Client: The site on RecF, the DNA replication and repair protein from Pseudoalteromonas atlantica, mixes aromatic and aliphatic side chains with lysines and arginines, largely on helices. How can a nanobody cover the greasy parts while accommodating those charges?

The target is: MKLDSVQIRNLRNLQHVTFKPSHGVNFILGINGSGKSSILEAIHYLGFGRSFRTSKHKNVIQNEQESFTVFCECLEDSTTQRLGLSRSINDTVSVSINGIKGNKVSDLVSLLPVQIFTPQSSDILLGAPKLRRKYIDWCLFHVEHSFLTCSNAYSRLLKHNNALCRKQQVGYANPQRVYWTDLLAQYGSELTEFRNAMMTRLIPLITSNLAQFLPEFCVEISYYRGWEKGLELNEALTKSADRDYKNGYISVGPHKADVRFKISGKPAQEVLSRGQLRMLVAALQLATTQCLMSYTQKTCIFLLDDVGAELDAAKREVFIDRLLESNTQLFVTAIEEHQLEFIDKYQNKKMFHVEHGQVREES

The starting nanobody is: EVQLVESGGGLVQPGRSLTLSCAASGFTFNEYDYTWYRQAPGKQRELVAAIHGDSTLLLDSVKGRFTISRDNAKNSIYLQMNSLRPEDTALYYCAAETLDWQRTEVDTDYWGQGTQVTVSS

Backbone model:
Amino acid sequence: MKLDSVQIRNLRNLQHVTFKPSHGVNFILGINGSGKSSILEAIHYLGFGRSFRTSKHKNVIQNEQESFTVFCECLEDSTTQRLGLSRSINDTVSVSINGIKGNKVSDLVSLLPVQIFTPQSSDILLGAPKLRRKYIDWCLFHVEHSFLTCSNAYSRLLKHNNALCRKQQVGYANPQRVYWTDLLAQYGSELTEFRNAMMTRLIPLITSNLAQFLPEFCVEISYYRGWEKGLELNEALTKSADRDYKNGYISVGPHKADVRFKISGKPAQEVLSRGQLRMLVAALQLATTQCLMSYTQKTCIFLLDDVGAELDAAKREVFIDRLLESNTQLFVTAIEEHQLEFIDKYQNKKMFHVEHGQVREES
Amino acid sequence: EVQLVESGGGLVQPGRSLTLSCAASGFTFNEYDYTWYRQAPGKQRELVAAIHGDSTLLLDSVKGRFTISRDNAKNSIYLQMNSLRPEDTALYYCAAETLDWQRTEVDTDYWGQGTQVTVSS
């Protein structure tokens, strides 16, 4: 789905902003503090239900305001949709889809696949395994109909089974513990099958992209499912039970999964420079964009925050070209126009200037 | 303000039925999953039933007897309890639990005050 118009109200320094983006690439110029990243944050909020800049919703609401609102009109296959999200200071979320309220955030975000590349995007590689699980799960959410239901059931069962471990830690045995553990294993095995299938799809795409972005390295990509090879999940849970009771939590399963990137047997983050790590992240995010297009024909909205600081000029152009080839609507922020000298080659583009929370389209 | 208000508890004879209600207000009802817990005197709190969309989880000892449902128009969750037994005697709680589409962790954000169910002859 591609954005035809965007309205932003009371989001950081953006009091009332309306603009009509290109379906191709949109360049957003402004000095730091002007509001250019806040425009990306508004679009990101439609696609994730949260900010990429803060976990605290109050920090997103403009000072002295009770809420912020993001509204858009979207086009997909000649069908126009009207989508809105509002979040209040008391953490009330309102989602509107074609004038109908009472929708879940998951209903909204499923309609608008959004990805973002920021100065912090290297955290996918440098951070905890949870960030790499979120990378896989973003693609599963948009590609696999049954994924969300399975993932939610697993997470709820995990919470319950952890509570049972804590009770057993203090000497209380629950007579139904085997029943709950068996259900955990059932949904955990299904979740793992989804992730294995997705990794099988993603690895060839990532490898192909790395041949273009990091041709000097052979990056080995593997998926750790969260428990030892050769065991079914129910066997692994049984084997870890005494440890889990002692520690008060379930220590094996897909909630412990990871994606591992190695070069010559070493973690890629120990080998690659900061700039090379950013190219690996670009290859990863291009792969999920390619996967989305291949399996769903959905348009991805891709946000490039501060592109001049993150990629050199040649790599910026290649990345943008590859994203556009994958049916992507792009939003690119930069401080200075010379960081975008290659843009004249794009036919379907718009340029916007941001000053003091106001947006002006260049004619 | 955010509130969860349980109702429908009471004293009943074995083999009878009760319907528990949990009315939610002060937040976006559809953003949360809902769970019924119970706690008998001298026992630990246990999950009885949970619902999110089409997905339900039930305590094994209540399968075939209890049913959880939701009514989005009334912002309410129900626990239908049939063929009640003395061991079902407990304080029953409704909880609203956050499960973000990208998270693998469930957090309990809000609890009701509870409604007492007593099954005795």

Consultant: We can compare each variant with the working design, the best one up to that point. All structures and binding outcomes here are computed rather than measured. Numbering runs sequentially along each chain, with no antibody scheme, and replacements are always in the binder.

Client: Suppose someone swaps in H52I and L59H, both in CDR2. Is that an upgrade for binding?

Consultant: No, a predicted downgrade, so the start remains the working design. Neither nanobody can be placed reliably on RecF, which leaves no contacts to explain the result.

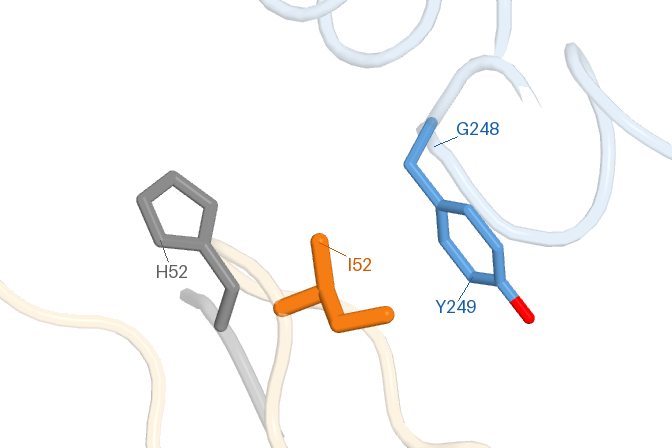
H52I near target Gly248 and Tyr249, with the old binder laid onto the new pose, the old side chain gray, the new one orange and target residues blue. Dashes in these pictures mark polar contacts in a single prediction; the text goes by what most predictions agree on, which may be fewer bonds.

Client: Estimate whether H52Y with L99I improves, impairs or maintains binding.

Consultant: It is predicted to improve it greatly, and both are carried forward. The nanobody now has a well-defined placement, with its Tyr52 against target Ala153 and its Ile99, in CDR3, against target Asn152. A broad ring and a branched hydrocarbon may suit this stretch of helix, but their contributions can't be separated.

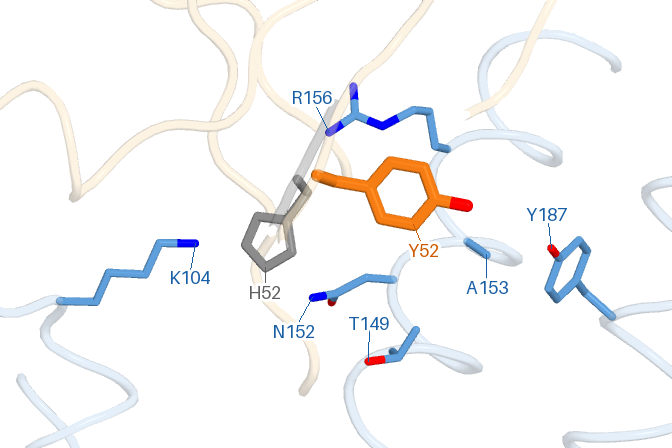
H52Y with target Thr149, Asn152, Ala153 and Arg156.

Client: Is T104N, in CDR3, harmful or helpful?

Consultant: Neither, the predictions suggest, so binder Thr104 stays. It only grazes target Ser155, Leu158 and His255, whereas asparagine hydrogen-bonds to target Ser151 and Ser155. Those bonds may merely repay the cost of shedding water, and other hydrogen bonds disappear elsewhere.

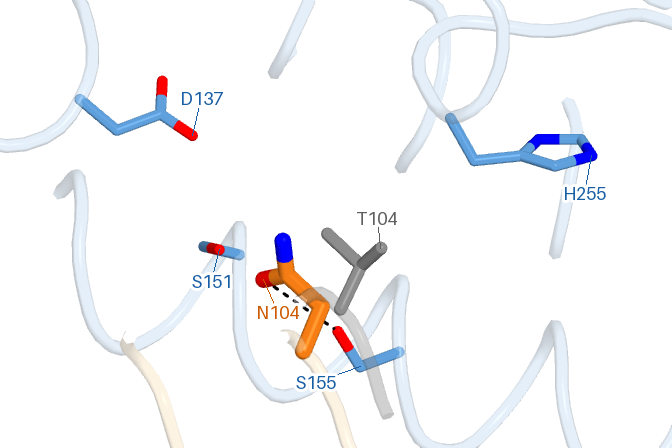
T104N with target Ser151, Ser155 and His255.

Client: What would you expect L58A to do to binding strength, if anything?

Consultant: I expect it to weaken binding, though with some doubt, and binder Leu58 stays. This CDR2 residue hydrogen-bonds to target Tyr179 through its backbone, as does alanine, so its own contact doesn't explain a difference.

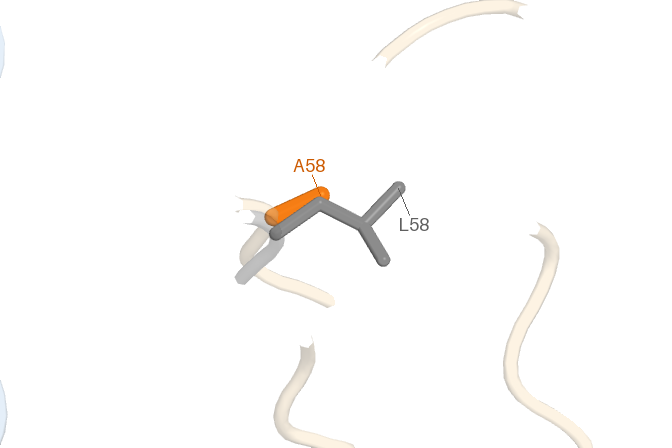
L58A, with no target residue close enough to be drawn.

Client: Briefly: Y52R and binding?

Consultant: It impairs predicted binding severely, and we keep tyrosine. The ring that lies against target Ala153 is gone, and the nanobody's placement becomes uncertain again. Arginine may cover that small nonpolar side chain poorly while bringing positive charge near target Arg156.

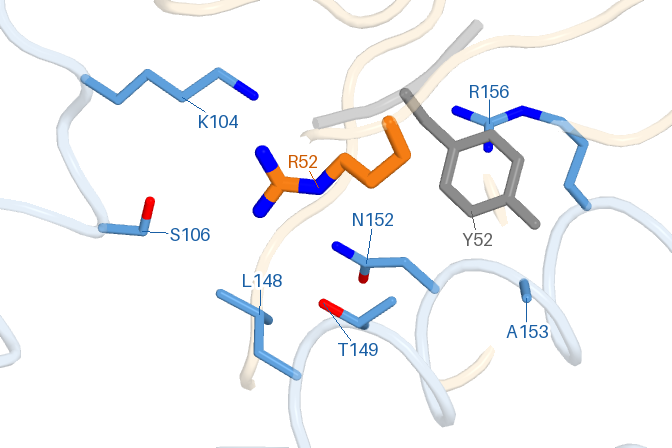
Y52R with target Lys104, Asn152, Ala153 and Arg156.

Client: Suppose T104G goes in. Would that be an upgrade?

Consultant: Yes, a predicted upgrade, and it joins the working design. Of threonine's light contacts, glycine retains only the one with target Ser155. Since asparagine's hydrogen bonds bring no net benefit here, I infer that backbone freedom or reduced bulk matters more than side-chain contact.

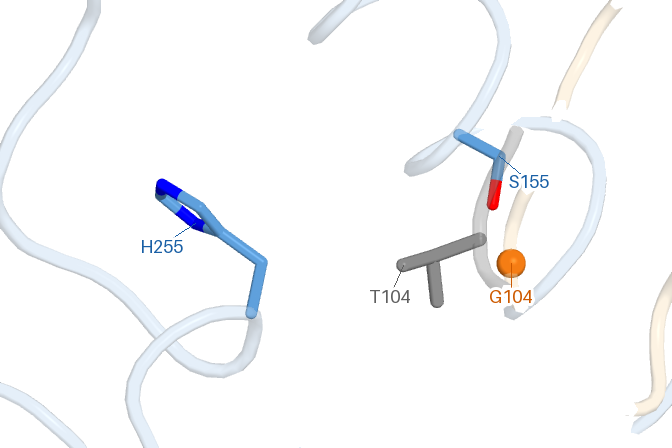
T104G with target Ser155 and His255.

Client: What is your estimate for L59I: improved, impaired or maintained binding?

Consultant: Greatly impaired, by prediction, so leucine stays. Binder Leu59 rests against target Gln176 and Trp180, while isoleucine keeps only Trp180. Binder Leu47 also loses target Trp180, and binder Leu57 loses target Leu157. The two isomers are similarly greasy, so branching next to the backbone probably spoils the fit.

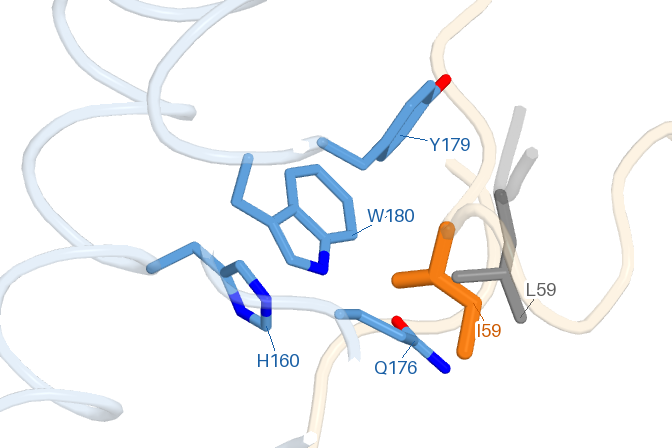
L59I with target Gln176, Tyr179 and Trp180.

Client: Is A50W, in CDR2, harmful or helpful?

Consultant: Helpful in the predictions, and it is carried forward. Alanine hardly reaches target Arg156, while tryptophan lies against it, plausibly because an aromatic face suits a positive charge. That arginine also gains a hydrogen bond from binder Tyr37, though it loses its salt bridge with binder Asp33.

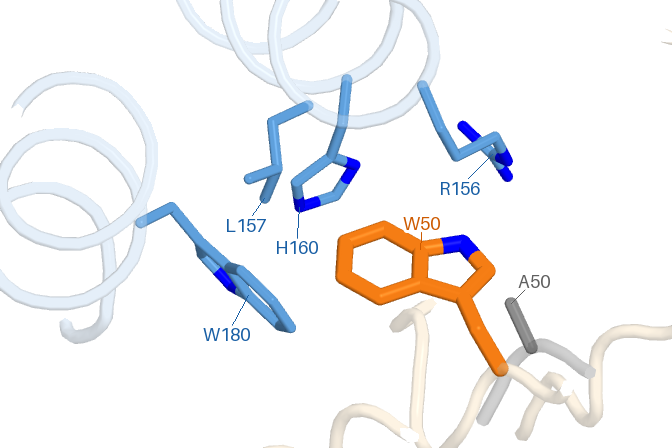
A50W with target Arg156, Leu157, His160 and Trp180.

Client: What effect, if any, would you expect from R103M in CDR3?

Consultant: Weaker predicted binding, so the working design stands. Binder Arg103 sits near the like charges of target Arg50 and Lys134. Methionine removes that repulsion and contacts target Arg50 and Lys130, so the local changes don't explain the decline. Elsewhere, binder Leu47 loses target His160.

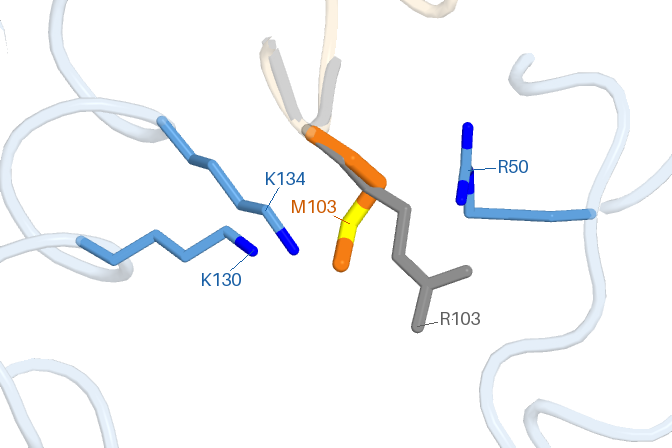
R103M with target Arg50, Lys130 and Lys134.

Client: In brief: V106S and binding?

Consultant: A large predicted loss, and valine stays. Binder Val106, in CDR3, nestles against target Ser155, Arg156 and Lys159, and its backbone hydrogen-bonds to that lysine. Serine just brushes the lysine. Arginine and lysine have hydrocarbon stems, which valine probably covers better than a small polar group can.

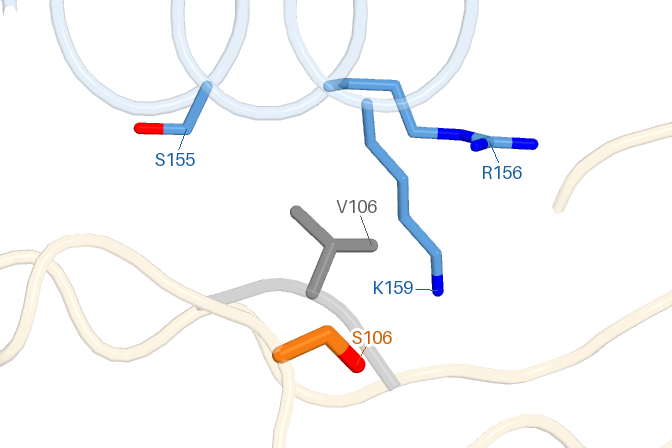
V106S with target Ser155, Arg156 and Lys159.

Client: Suppose someone swaps in R103T. An upgrade?

Consultant: Yes, a slight predicted upgrade, and it enters the working design. Threonine lightly touches target Arg50 and Lys134 without arginine's positive charge. Methionine is also neutral yet fares worse, so charge relief can't be the whole reason. Being short or polar may matter too.

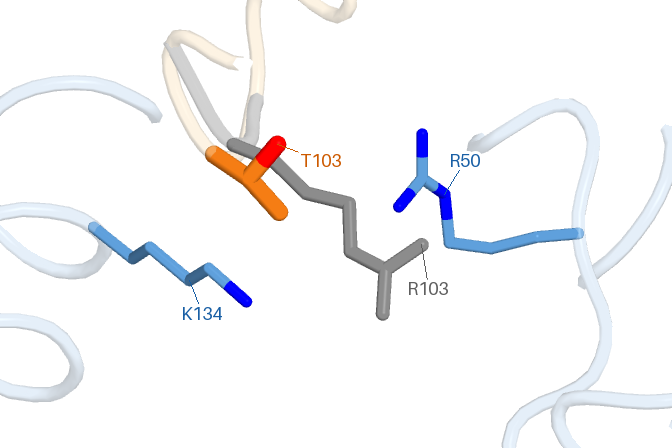
R103T with target Arg50 and Lys134.

Client: Estimate how W50F together with D107S affects binding.

Consultant: The pair improves predicted binding, and both are kept. Binder Phe50 holds on to target Arg156 but gives up tryptophan's contact with target Ala153. In CDR3, binder Ser107 skims target Lys159 just as aspartate does, and binder Trp101 gains contact with target Phe48. A smaller ring seems sufficient, but neither replacement can take the credit alone.

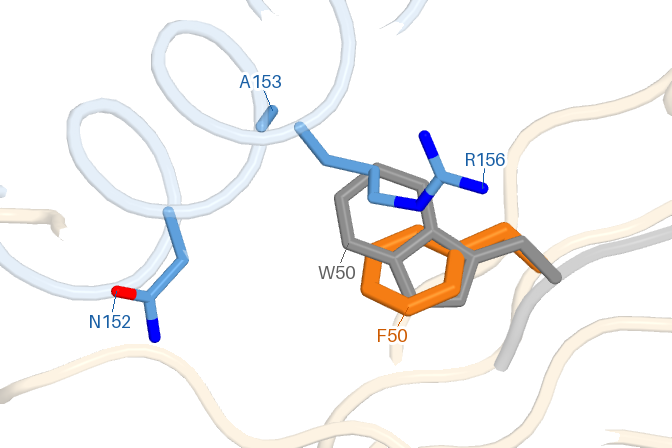
W50F with target Asn152, Ala153 and Arg156.

Client: Is L57M with L59F harmful or helpful?

Consultant: Very harmful, as modelled, so both CDR2 leucines stay. Binder Met57 keeps target Tyr187 but trades target Leu157 for Thr149 and Ala153. Binder Phe59 leaves target Gln176 and Trp180 for Leu157 and Tyr187, the former partners of binder Leu57. This suggests a shift out of register, which either replacement could cause.

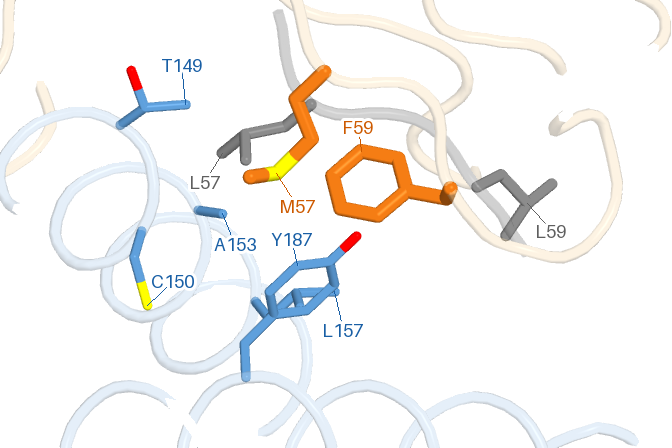
L57M and L59F with target Thr149, Ala153, Leu157 and Tyr187, the old binder laid onto the new pose.

Client: What would you expect S55Y, in CDR2, to do to binding?

Consultant: Weaken it, according to the predictions, so serine stays. Binder Ser55 scarcely meets target Thr149, whereas tyrosine lies against target Thr149 and Tyr187 and hydrogen-bonds to the latter. However, binder Tyr52 leaves target Ala153, and binder Thr108 loses its hydrogen bond to target Lys159. The added ring may displace more useful contacts than it makes.

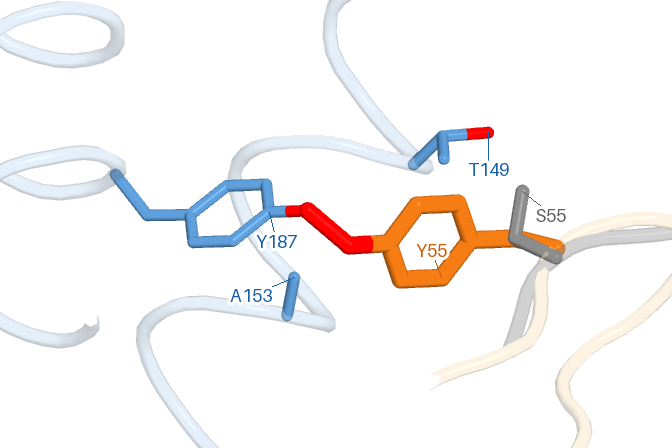
S55Y with target Thr149, Ala153 and Tyr187.

Client: Briefly: E31Q plus T35D, in CDR1?

Consultant: They impair predicted binding, and neither is kept. Both original residues make only faint contact. Binder Gln31 now hydrogen-bonds to the backbone of target Val93, and binder Asp35 and Asp33 form salt bridges with target Arg156. But binder Tyr37 loses its bond to that arginine, and binder Tyr52 loses target Ala153. The new pairings may not repay those losses, though neither replacement can be singled out.

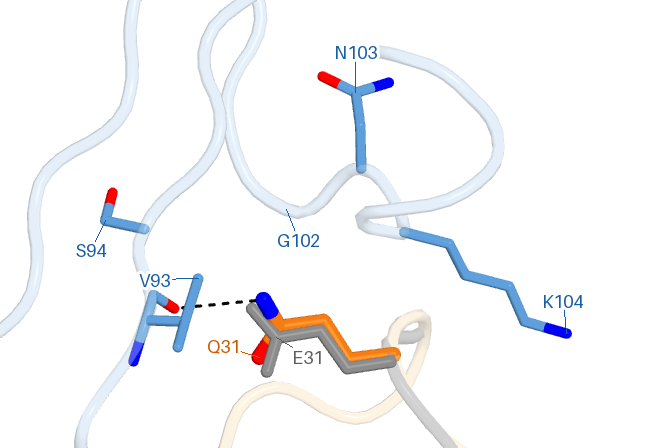
E31Q with target Val93, Ser94, Asn103 and Lys104.

Client: Which design ranks highest overall?

Consultant: The one carrying A50F, H52Y, L99I, R103T, T104G and D107S relative to the start. It is predicted to bind far better, with a confidently modelled interface.

Its sequence is: EVQLVESGGGLVQPGRSLTLSCAASGFTFNEYDYTWYRQAPGKQRELVAFIYGDSTLLLDSVKGRFTISRDNAKNSIYLQMNSLRPEDTALYYCAAETIDWQTGEVSTDYWGQGTQVTVSS

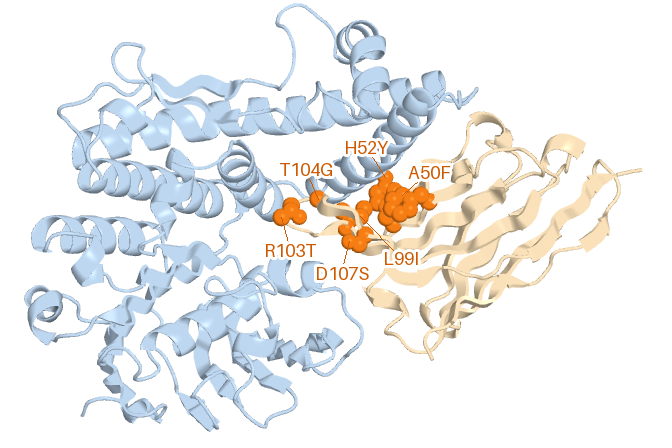
The whole final complex, with the target pale blue, the binder pale orange and side chains that differ from the start as orange spheres.

Client: So what does this target want from a binder?

Consultant: The predictions favor aromatic rings at binder positions 50 and 52, with phenylalanine against target Arg156 and tyrosine across target Thr149, Asn152 and Ala153. They also favor closely fitted aliphatic side chains: binder Val106 on target Ser155, Arg156 and Lys159, and binder Leu59 on target Gln176 and Trp180. Small neutral residues do best among those compared at binder positions 103 and 104.

Other modelled contacts complete the interface, though no variant isolates them. Binder Leu57, Ile99 and Trp101 add packing, while binder Asp33, Glu97 and Asp100 form salt bridges with target Lys104, Arg156 and Arg50, respectively.

In the binder, the predictions argue against arginine at 52, isoleucine at 59, serine at 106, tyrosine at 55 and methionine at 103. They favor preserving the fit along the target's helices over adding hydrogen bonds or salt bridges at its expense.